# A minibinder for gamma-glutamylcyclotransferase

The target was gamma-glutamylcyclotransferase from Ruficoccus.

Target sequence: MRVFVYGTLKPGGFYWPRYAEGKVTAHQPARTRGLLYHLPAGYPALTEGEGWARGTLLTLKDEAALAGFDELEGYRIGRPPEQNDYQRRKVECEDEHGNSLGPVWAYLMLPEKVREMGGIRIHADTWTGPPV

Starting binder sequence: MEEKAKELLEFARKEKEKKLEELRKVEKTADYKEVLKKKLEVYSKMIGLLDAIRDFFKENGLAKTEEMIDIMAIRKFFIREYYNAKREWKKAQ

The predicted pose of the binder on its target:
Amino acid sequence: MRVFVYGTLKPGGFYWPRYAEGKVTAHQPARTRGLLYHLPAGYPALTEGEGWARGTLLTLKDEAALAGFDELEGYRIGRPPEQNDYQRRKVECEDEHGNSLGPVWAYLMLPEKVREMGGIRIHADTWTGPPV
Amino acid sequence: MEEKAKELLEFARKEKEKKLEELRKVEKTADYKEVLKKKLEVYSKMIGLLDAIRDFFKENGLAKTEEMIDIMAIRKFFIREYYNAKREWKKAQ
């Protein structure tokens, strides 16, 4: 199972020690298409759109690790999309050189929810953490 | 300070359970719009409490603790529930 992460679940990210450490068997820098936002609540969001988001492609040990990510990201299979925080979807992912890494899981937010939460467009391709 | 972090986390967990139980009781007796209004009130107050605990942790060298991770996960839960209720409130107008 492979998951592209772009926020708090990246290596060194706030939630890494609890949800990813010891549950990730490999990781590498990667990027995907989309529009990256900072949410005033203190974490990022990725929407569909023309842009780039840089992050990390994680290879997860098992389905329990993926279930932990789903819990943190407020995604449940079968729950209406508007009631989740993020939707877990397949996205096309590339390495640093533009080579395809194939379709992988990622957590995307509905554009209307980003607007409701006051999302601030990040024109750079990387989220570097909440402002101090 | 580690004891204080554990105390505040336990307090946050107890407040979460208490407030969710209050909402379950309101859901049994109030109409839908009254339930939504109470949800918005409760969730925003919990977010404020968790913000204060987060700020206390940052100010006292507790930002890197396991307890901080749990506090912020509880905060994320209430943010989700707040915006879900807010959307339903808007629809019910």

However believable, the structures and binding effects described here were computed, not measured.

## Along the binder's third helix

The first variant was Arg75Tyr/Arg87Glu. In the binder's third helix, Arg75 had hydrogen-bonded to the backbone of target Ala41, while Arg87 had bonded to the backbone of target Glu82 and formed a salt bridge with target Glu116. The result was a far poorer predicted binder than the start. It could not be docked reliably, perhaps because tyrosine missed the backbone bond or because glutamate faced two acidic residues.

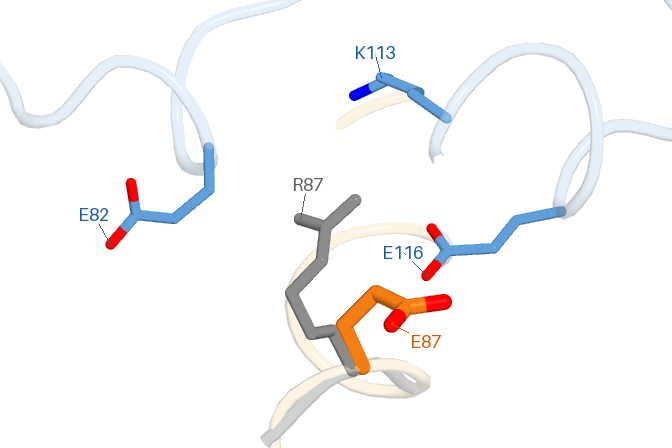
Arg87Glu is overlaid on the earlier pose, with the old side chain gray, the new one orange, and target Glu82, Lys113 and Glu116 blue. Only one of the repeated predictions is pictured each time, with dashes for its possible hydrogen bonds; a bond that most other predictions lack is treated as absent in the text.

Ile69Val/Arg75Phe/Lys76Asp also changed Arg75. Ile69 had rested against target Phe14, Tyr15 and Arg18, and Lys76 had paired with target Glu73 and Asp85 while bonding to the backbone of target Leu72. This too was a far poorer predicted binder, with no dependable placement. Putting aspartate between two carboxylates was one plausible cause.

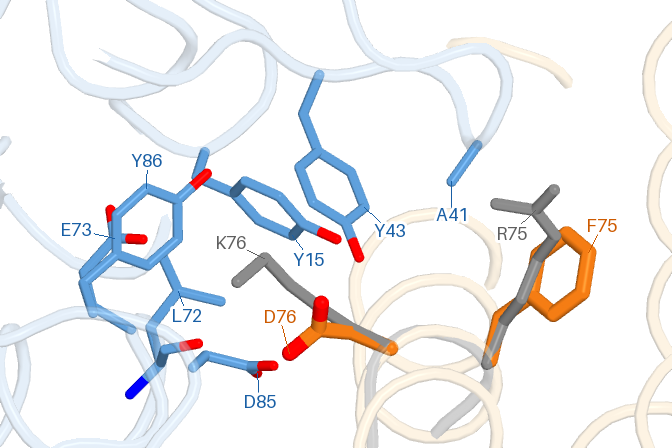
Lys76Asp and Arg75Phe are overlaid on the earlier pose near target Ala41, Glu73 and Asp85.

In Ala63Asn/Met72Tyr, the loop residue Ala63 had only grazed target Phe14, whereas Met72 had lain against that ring and made a backbone hydrogen bond with target Tyr15. The pair gave a poorer predicted binder. Asn63 still grazed the ring and Tyr72 still met it, but the backbone bond disappeared, as did the bridge from Lys76 to target Asp85. A rigid tyrosine may have fitted less well than flexible methionine.

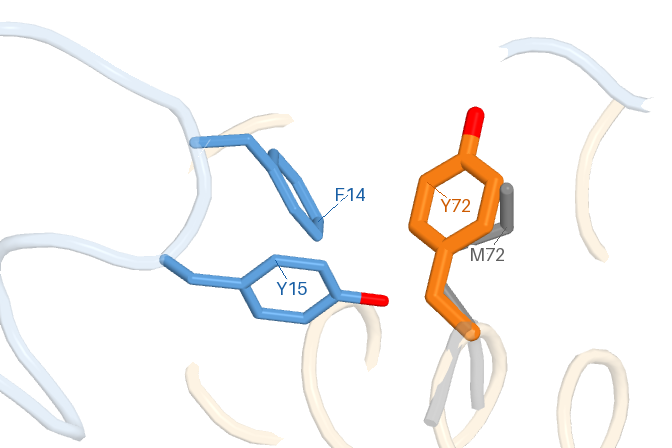
Met72Tyr is shown beside target Phe14 and Tyr15.

Glu66Trp/Ala73Trp/Ile79Leu replaced a glutamate paired with target Arg18, an alanine brushing target Tyr15 and Tyr19, and an isoleucine brushing target Ala41, Tyr43 and Met117. A far poorer predicted binder resulted. Its position was uncertain, and two bulky indoles may have kept the helix from settling.

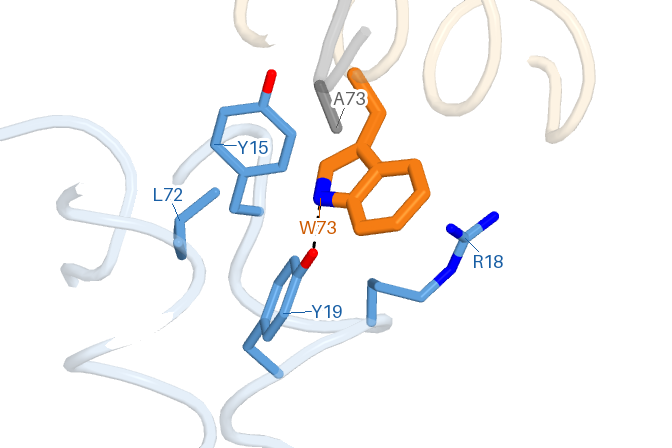
Ala73Trp is shown among target Tyr15, Arg18, Tyr19 and Leu72.

Met72Ile/Lys76Val/Ile79Leu altered the same isoleucine, the methionine on target Phe14 and the lysine between target Glu73 and Asp85. It was a far poorer predicted binder, so the starting sequence remained the working design. No trustworthy complex emerged. Isoleucine and valine branch near the backbone and might have lacked the reach needed at positions 72 and 76.

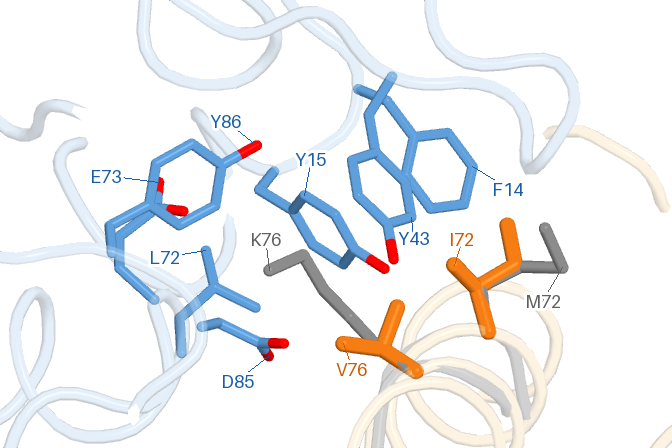
Lys76Val and Met72Ile are overlaid on the earlier pose near target Phe14, Glu73 and Asp85.

## Around target Asp85 and Lys113

Glu66Asp/Arg80Gln shortened the partner of target Arg18 and replaced an arginine that lay against target Asp85, close to the positive target Arg79. This variant was a better predicted binder and became the working design. Asp66 had no lasting contact, while Gln80 hydrogen-bonded to target Tyr43 and Lys113 and stayed against target Asp85, which lost its bridge to the binder's Lys76. The new hydrogen bonds may have helped, although neither swap was tested alone.

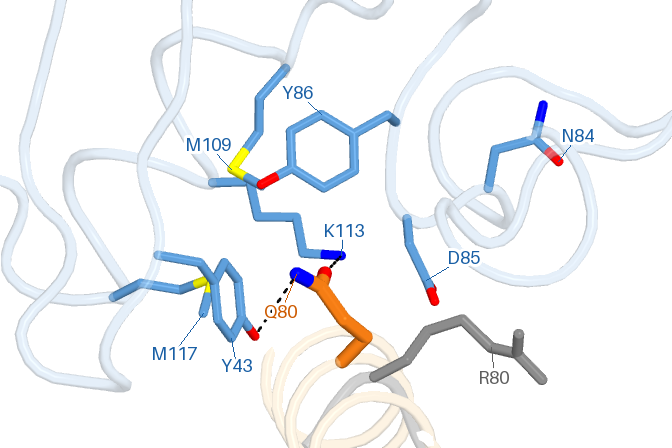
Arg80Gln is shown with target Tyr43, Asp85 and Lys113.

Next came Asp70Phe/Ile79Val/Asn84Gln. Asp70 had formed a salt bridge with target Arg18, Ile79 had leaned on target Ala41, and Asn84 had hydrogen-bonded to the target's Gln83 backbone, Asp85 and Lys113. Together the swaps made a far poorer predicted binder. All three new residues touched the target, but the polar bonds at 70 and 84 were gone, suggesting that packing alone could not replace them.

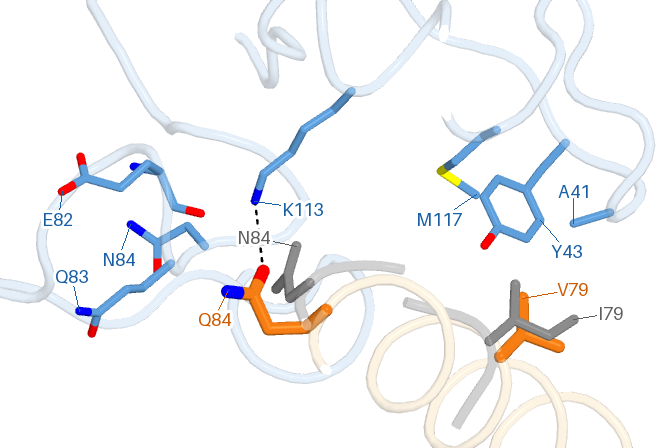
Asn84Gln and Ile79Val are shown with target Ala41, Gln83 and Lys113.

Before Glu81Lys/Tyr83Leu/Arg87Gln, Glu81 had sat near the like-charged target Asp85, Tyr83 had covered target Glu116 and Met117, and Arg87 had paired with that same glutamate. The variant proved a far poorer predicted binder. Lys81 met another like charge in target Arg79, Leu83 and Gln87 made only packing contacts, and the binder's Asn84 lost its bonds to target Gln83 and Asp85. That indirect disturbance may have contributed.

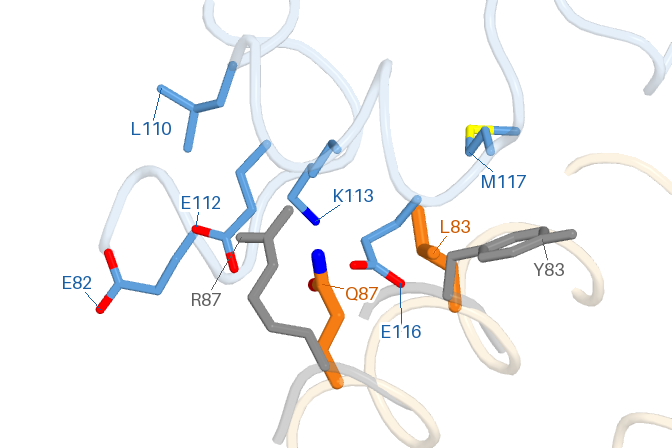
Arg87Gln and Tyr83Leu are shown near target Lys113, Glu116 and Met117.

## Around target Phe14, Tyr15 and Tyr43

Arg13Gly/Met72Phe/Arg75Ala replaced a first-helix arginine near target Arg18, the methionine on target Phe14 and the arginine bonded to target Ala41. What emerged was a far poorer predicted binder, without a credible docking position. Alanine could not supply arginine's hydrogen bond, and glycine may also have loosened the first helix.

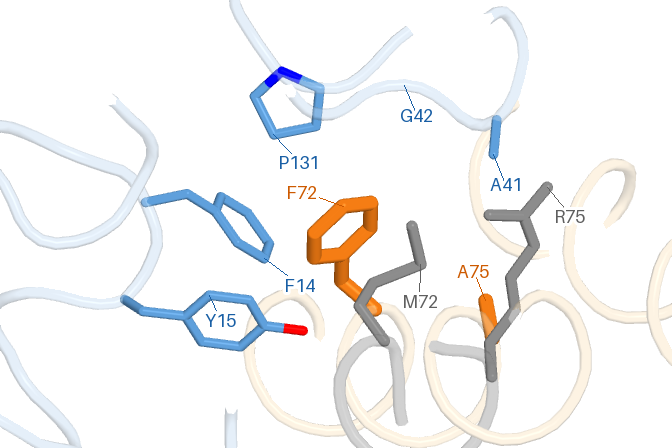
Met72Phe and Arg75Ala are shown with target Phe14, Tyr15 and Ala41.

Arg13Gln/Gln80Asp/Tyr83Phe changed Arg13 again, along with the glutamine bonded to target Tyr43 and Lys113 and the tyrosine over target Glu116 and Met117. Compared with the working design, it was a far poorer predicted binder. Its contacts could not be established, but repulsion between Asp80 and target Asp85 was a reasonable suspect.

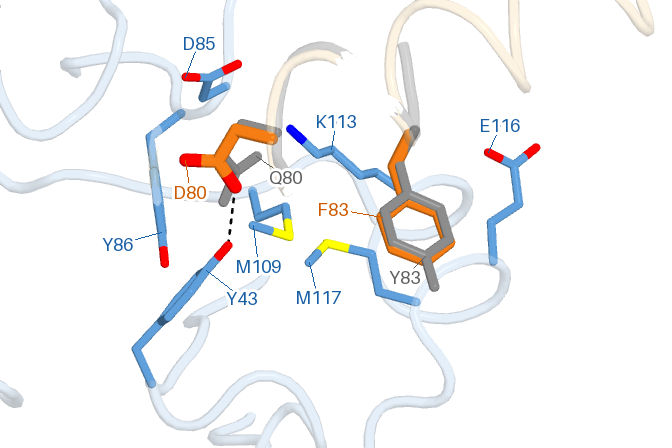
Gln80Asp and Tyr83Phe are shown with target Tyr43, Asp85, Lys113 and Met117.

In Met72Tyr/Ile79Tyr/Gln80Arg, the methionine had touched target Phe14, the isoleucine target Ala41, and the glutamine target Tyr43, Asp85 and Lys113. This was a far poorer predicted binder, and no placement was convincing. Since the starting design had accommodated Arg80, crowding by the tyrosines seemed the likelier cause.

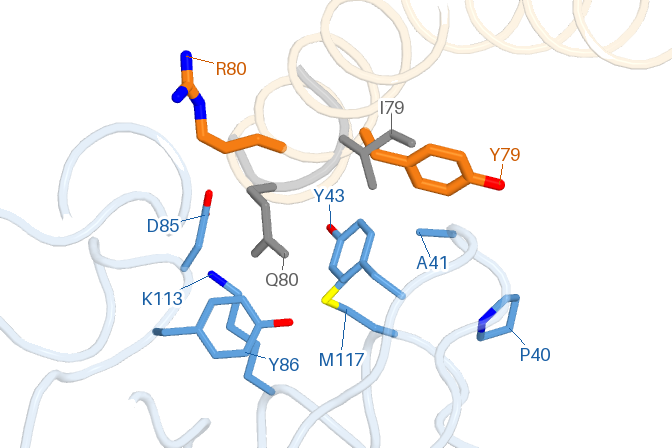
Gln80Arg and Ile79Tyr are shown near target Ala41, Tyr43 and Asp85.

Tyr43Leu/Ala73Val/Gln80Arg replaced that same glutamine. The binder's own Tyr43, in its second helix, had made no stable target contact, and Ala73 had shared a backbone hydrogen bond with target Tyr15. The combination was a better predicted binder and was carried forward as the working design. Leu43 stayed off the interface, Val73 lightly touched target Tyr15, Tyr19 and Leu72, and Arg80 formed a salt bridge with target Asp85 despite the nearby target Arg79. Elsewhere, Asp66 gained a backbone bond with target Arg18, and Lys76 settled against target Tyr15 as Met72 lost its bond to that residue. The helix may have found a snugger seat, but no single swap could be credited.

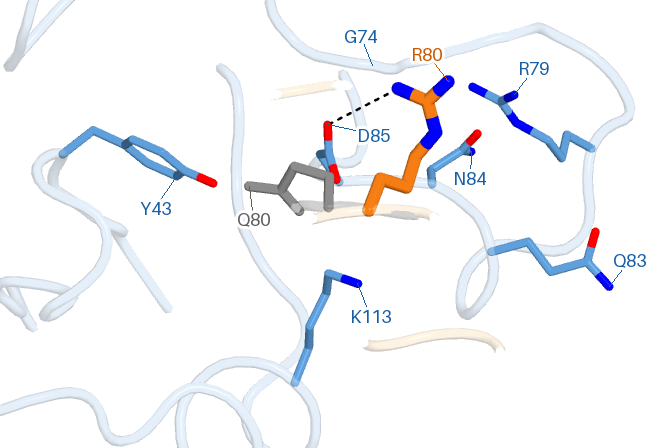
Gln80Arg is shown with target Tyr43, Arg79 and Asp85.

## The acidic sites at target Glu73 and Glu116

Asp70Ser/Lys76Arg/Arg87Ser changed three charged residues: Asp70 had paired with target Arg18, Lys76 had lain along target Tyr15 and Leu72, and Arg87 had bonded to target Glu82 and Glu116. The variant was about as good a predicted binder and was not kept. Ser70 hydrogen-bonded to target Arg18, Arg76 bridged to target Glu73 and Asp85, and Ser87 scarcely reached the target. Gains may have offset losses, or these salt bridges may have mattered little.

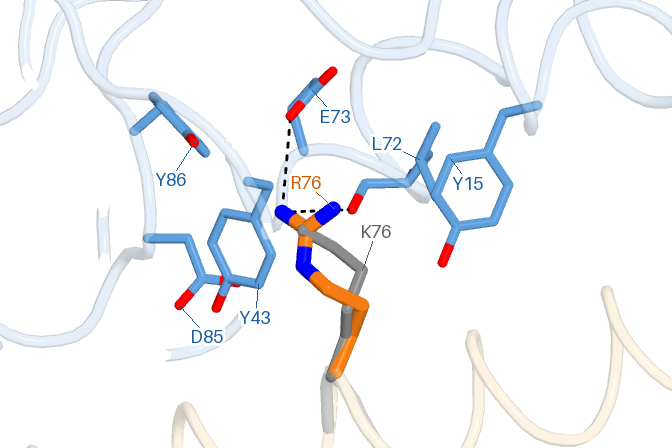
Lys76Arg is shown with target Tyr43, Leu72, Glu73 and Asp85.

Glu22Phe/Arg87Ser combined a first-helix position away from the interface with the arginine that held target Glu82 and Glu116. It was neither a clearly better nor a clearly poorer predicted binder, and the working design stood. Neither new residue engaged the target, though Met72 regained its bond to target Tyr15 and the binder's Asn84 gained one to target Lys113. Arg87 therefore appeared dispensable, perhaps because that nearby lysine's charge offset its attractions.

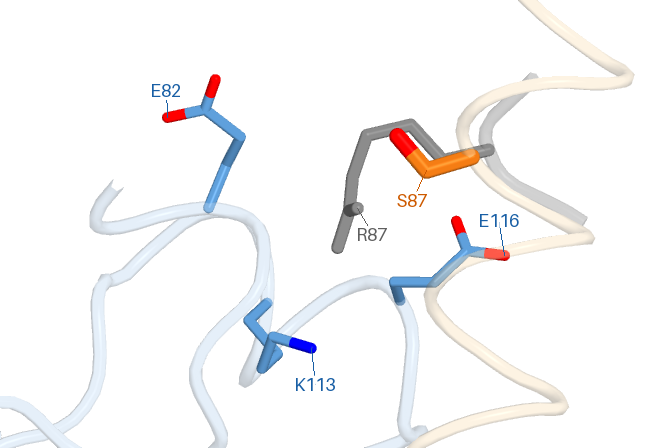
Arg87Ser is shown near target Glu82, Lys113 and Glu116.

In Asp51Asn/Lys76Arg, the second-helix aspartate had lacked a target partner, while the lysine had touched target Tyr15 and Leu72. Again the result was a comparable predicted binder that was not adopted. Asn51 remained out of contact. Arg76 met target Tyr43, bonded to the backbone of target Leu72 and paired with target Glu73 and Asp85. These extra bonds brought no evident gain, possibly because charged groups must shed water to pair.

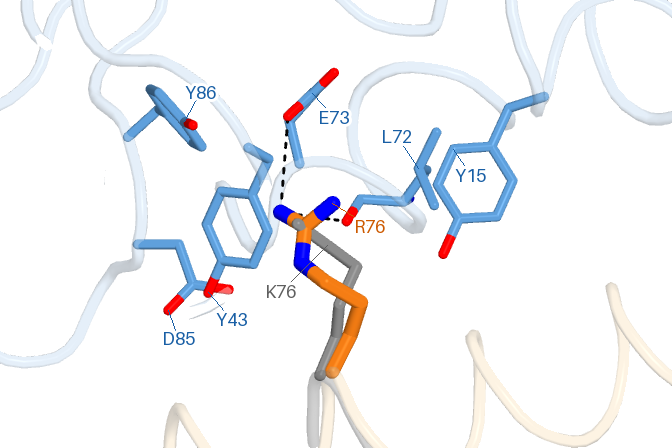
Lys76Arg is shown among target Tyr15, Leu72, Glu73 and Asp85.

## From target Phe14 across to Asp85

Met72Phe/Arg75Tyr/Ile79Met replaced the methionine against target Phe14 and Val132, the arginine bonded to target Ala41, and the isoleucine skimming target Ala41, Tyr43 and Met117. The swaps produced a far poorer predicted binder with no well-defined complex. As in earlier variants, rings at 72 and 75 may have been poor substitutes for long, flexible chains.

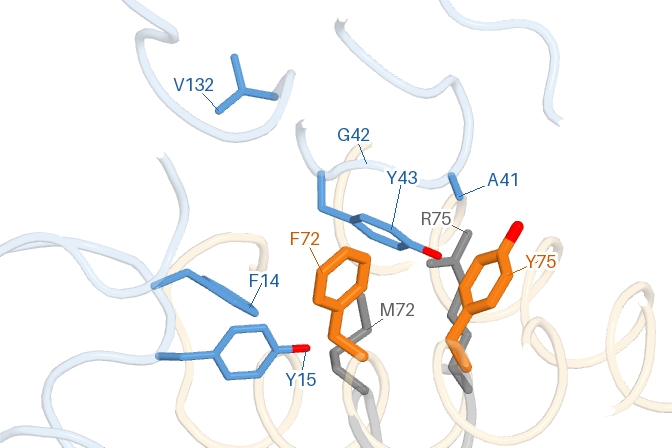
Met72Phe and Arg75Tyr are shown with target Phe14, Ala41 and Val132.

Ile69Leu/Arg80Ile altered the isoleucine nestled against target Phe14, Tyr15 and Arg18 and the arginine paired with target Asp85. This pair made a far poorer predicted binder. Leu69 kept the aromatic contacts, but both it and Asp66 lost hold of target Arg18, while Ile80 touched target Asp85 without a salt bridge. Either the changed branching at 69 or a nonpolar group beside a carboxylate could have been responsible.

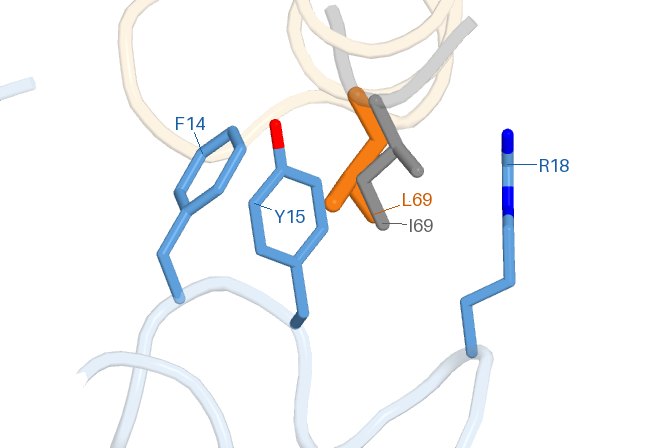
Ile69Leu is shown against target Phe14, Tyr15 and Arg18.

Lys58Glu/Arg80Lys changed the same arginine and a second-helix lysine resting on target Val132. A poorer predicted binder followed. Glu58 no longer held the target, and Lys80 lay against target Asp85 without bridging to it. Positive charge alone may not have reproduced arginine's geometry, although the lost contact at 58 could also explain the decline.

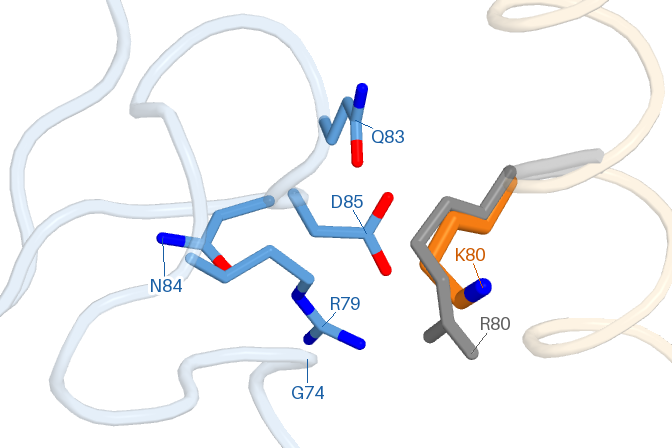
Arg80Lys is shown near target Arg79, Gln83 and Asp85.

Lys76Thr/Arg80His replaced the lysine along target Tyr15 and Leu72 and the arginine at target Asp85. It was also a poorer predicted binder. His80 hydrogen-bonded to target Tyr43, Asp85 and Lys113, but Thr76 made only glancing contacts and the binder's Asn84 lost its bond to target Gln83. Those losses may have outweighed the new bonds.

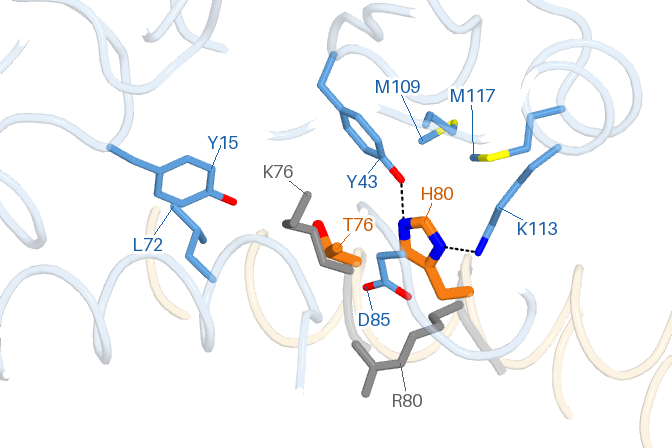
Arg80His and Lys76Thr are shown with target Tyr15, Tyr43, Asp85 and Lys113.

## The whole interface

The best design overall carried Tyr43Leu/Glu66Asp/Ala73Val, with position 80 back at its original arginine. It was a far better predicted binder than the start, and its interface was modelled with confidence.

Final binder sequence: MEEKAKELLEFARKEKEKKLEELRKVEKTADYKEVLKKKLEVLSKMIGLLDAIRDFFKENGLAKTDEMIDIMVIRKFFIREYYNAKREWKKAQ

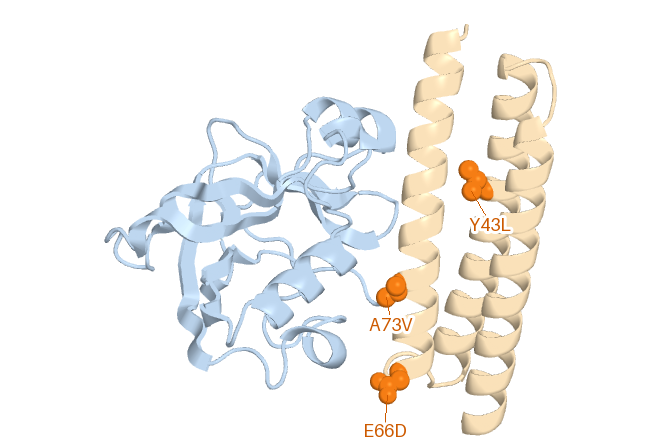
The final complex is shown with the target pale blue, the binder pale orange and the side chains that differ from the start as orange spheres.

The predictions favored an interface carried by the binder's third helix, although grouped swaps left each position's role an inference. At one end, they favored nonpolar, nonaromatic Met68, Ile69 and Met72 around target Phe14, with a small residue at 73 and aspartates at 66 and 70 beside target Arg18. In the middle, they favored Arg75 reaching the backbone of target Ala41, a long positive lysine or arginine at 76, and arginine or glutamine at 80 beside target Asp85. Farther along, Tyr83 covered target Glu116 and Met117, and the binder's Asn84 bonded to the backbone of target Gln83. Serine was tolerated at 87 and, in one combination, at 70.

The predictions disfavored variants with rings at 72, tryptophans at 66 and 73, short side chains at 76, or aspartate or isoleucine at 80. Every variant that replaced the binder's Ile69, Met72, Arg75, Ile79, Tyr83 or Asn84 was a poorer predicted binder, usually by a wide margin, which made those residues the most prudent to preserve.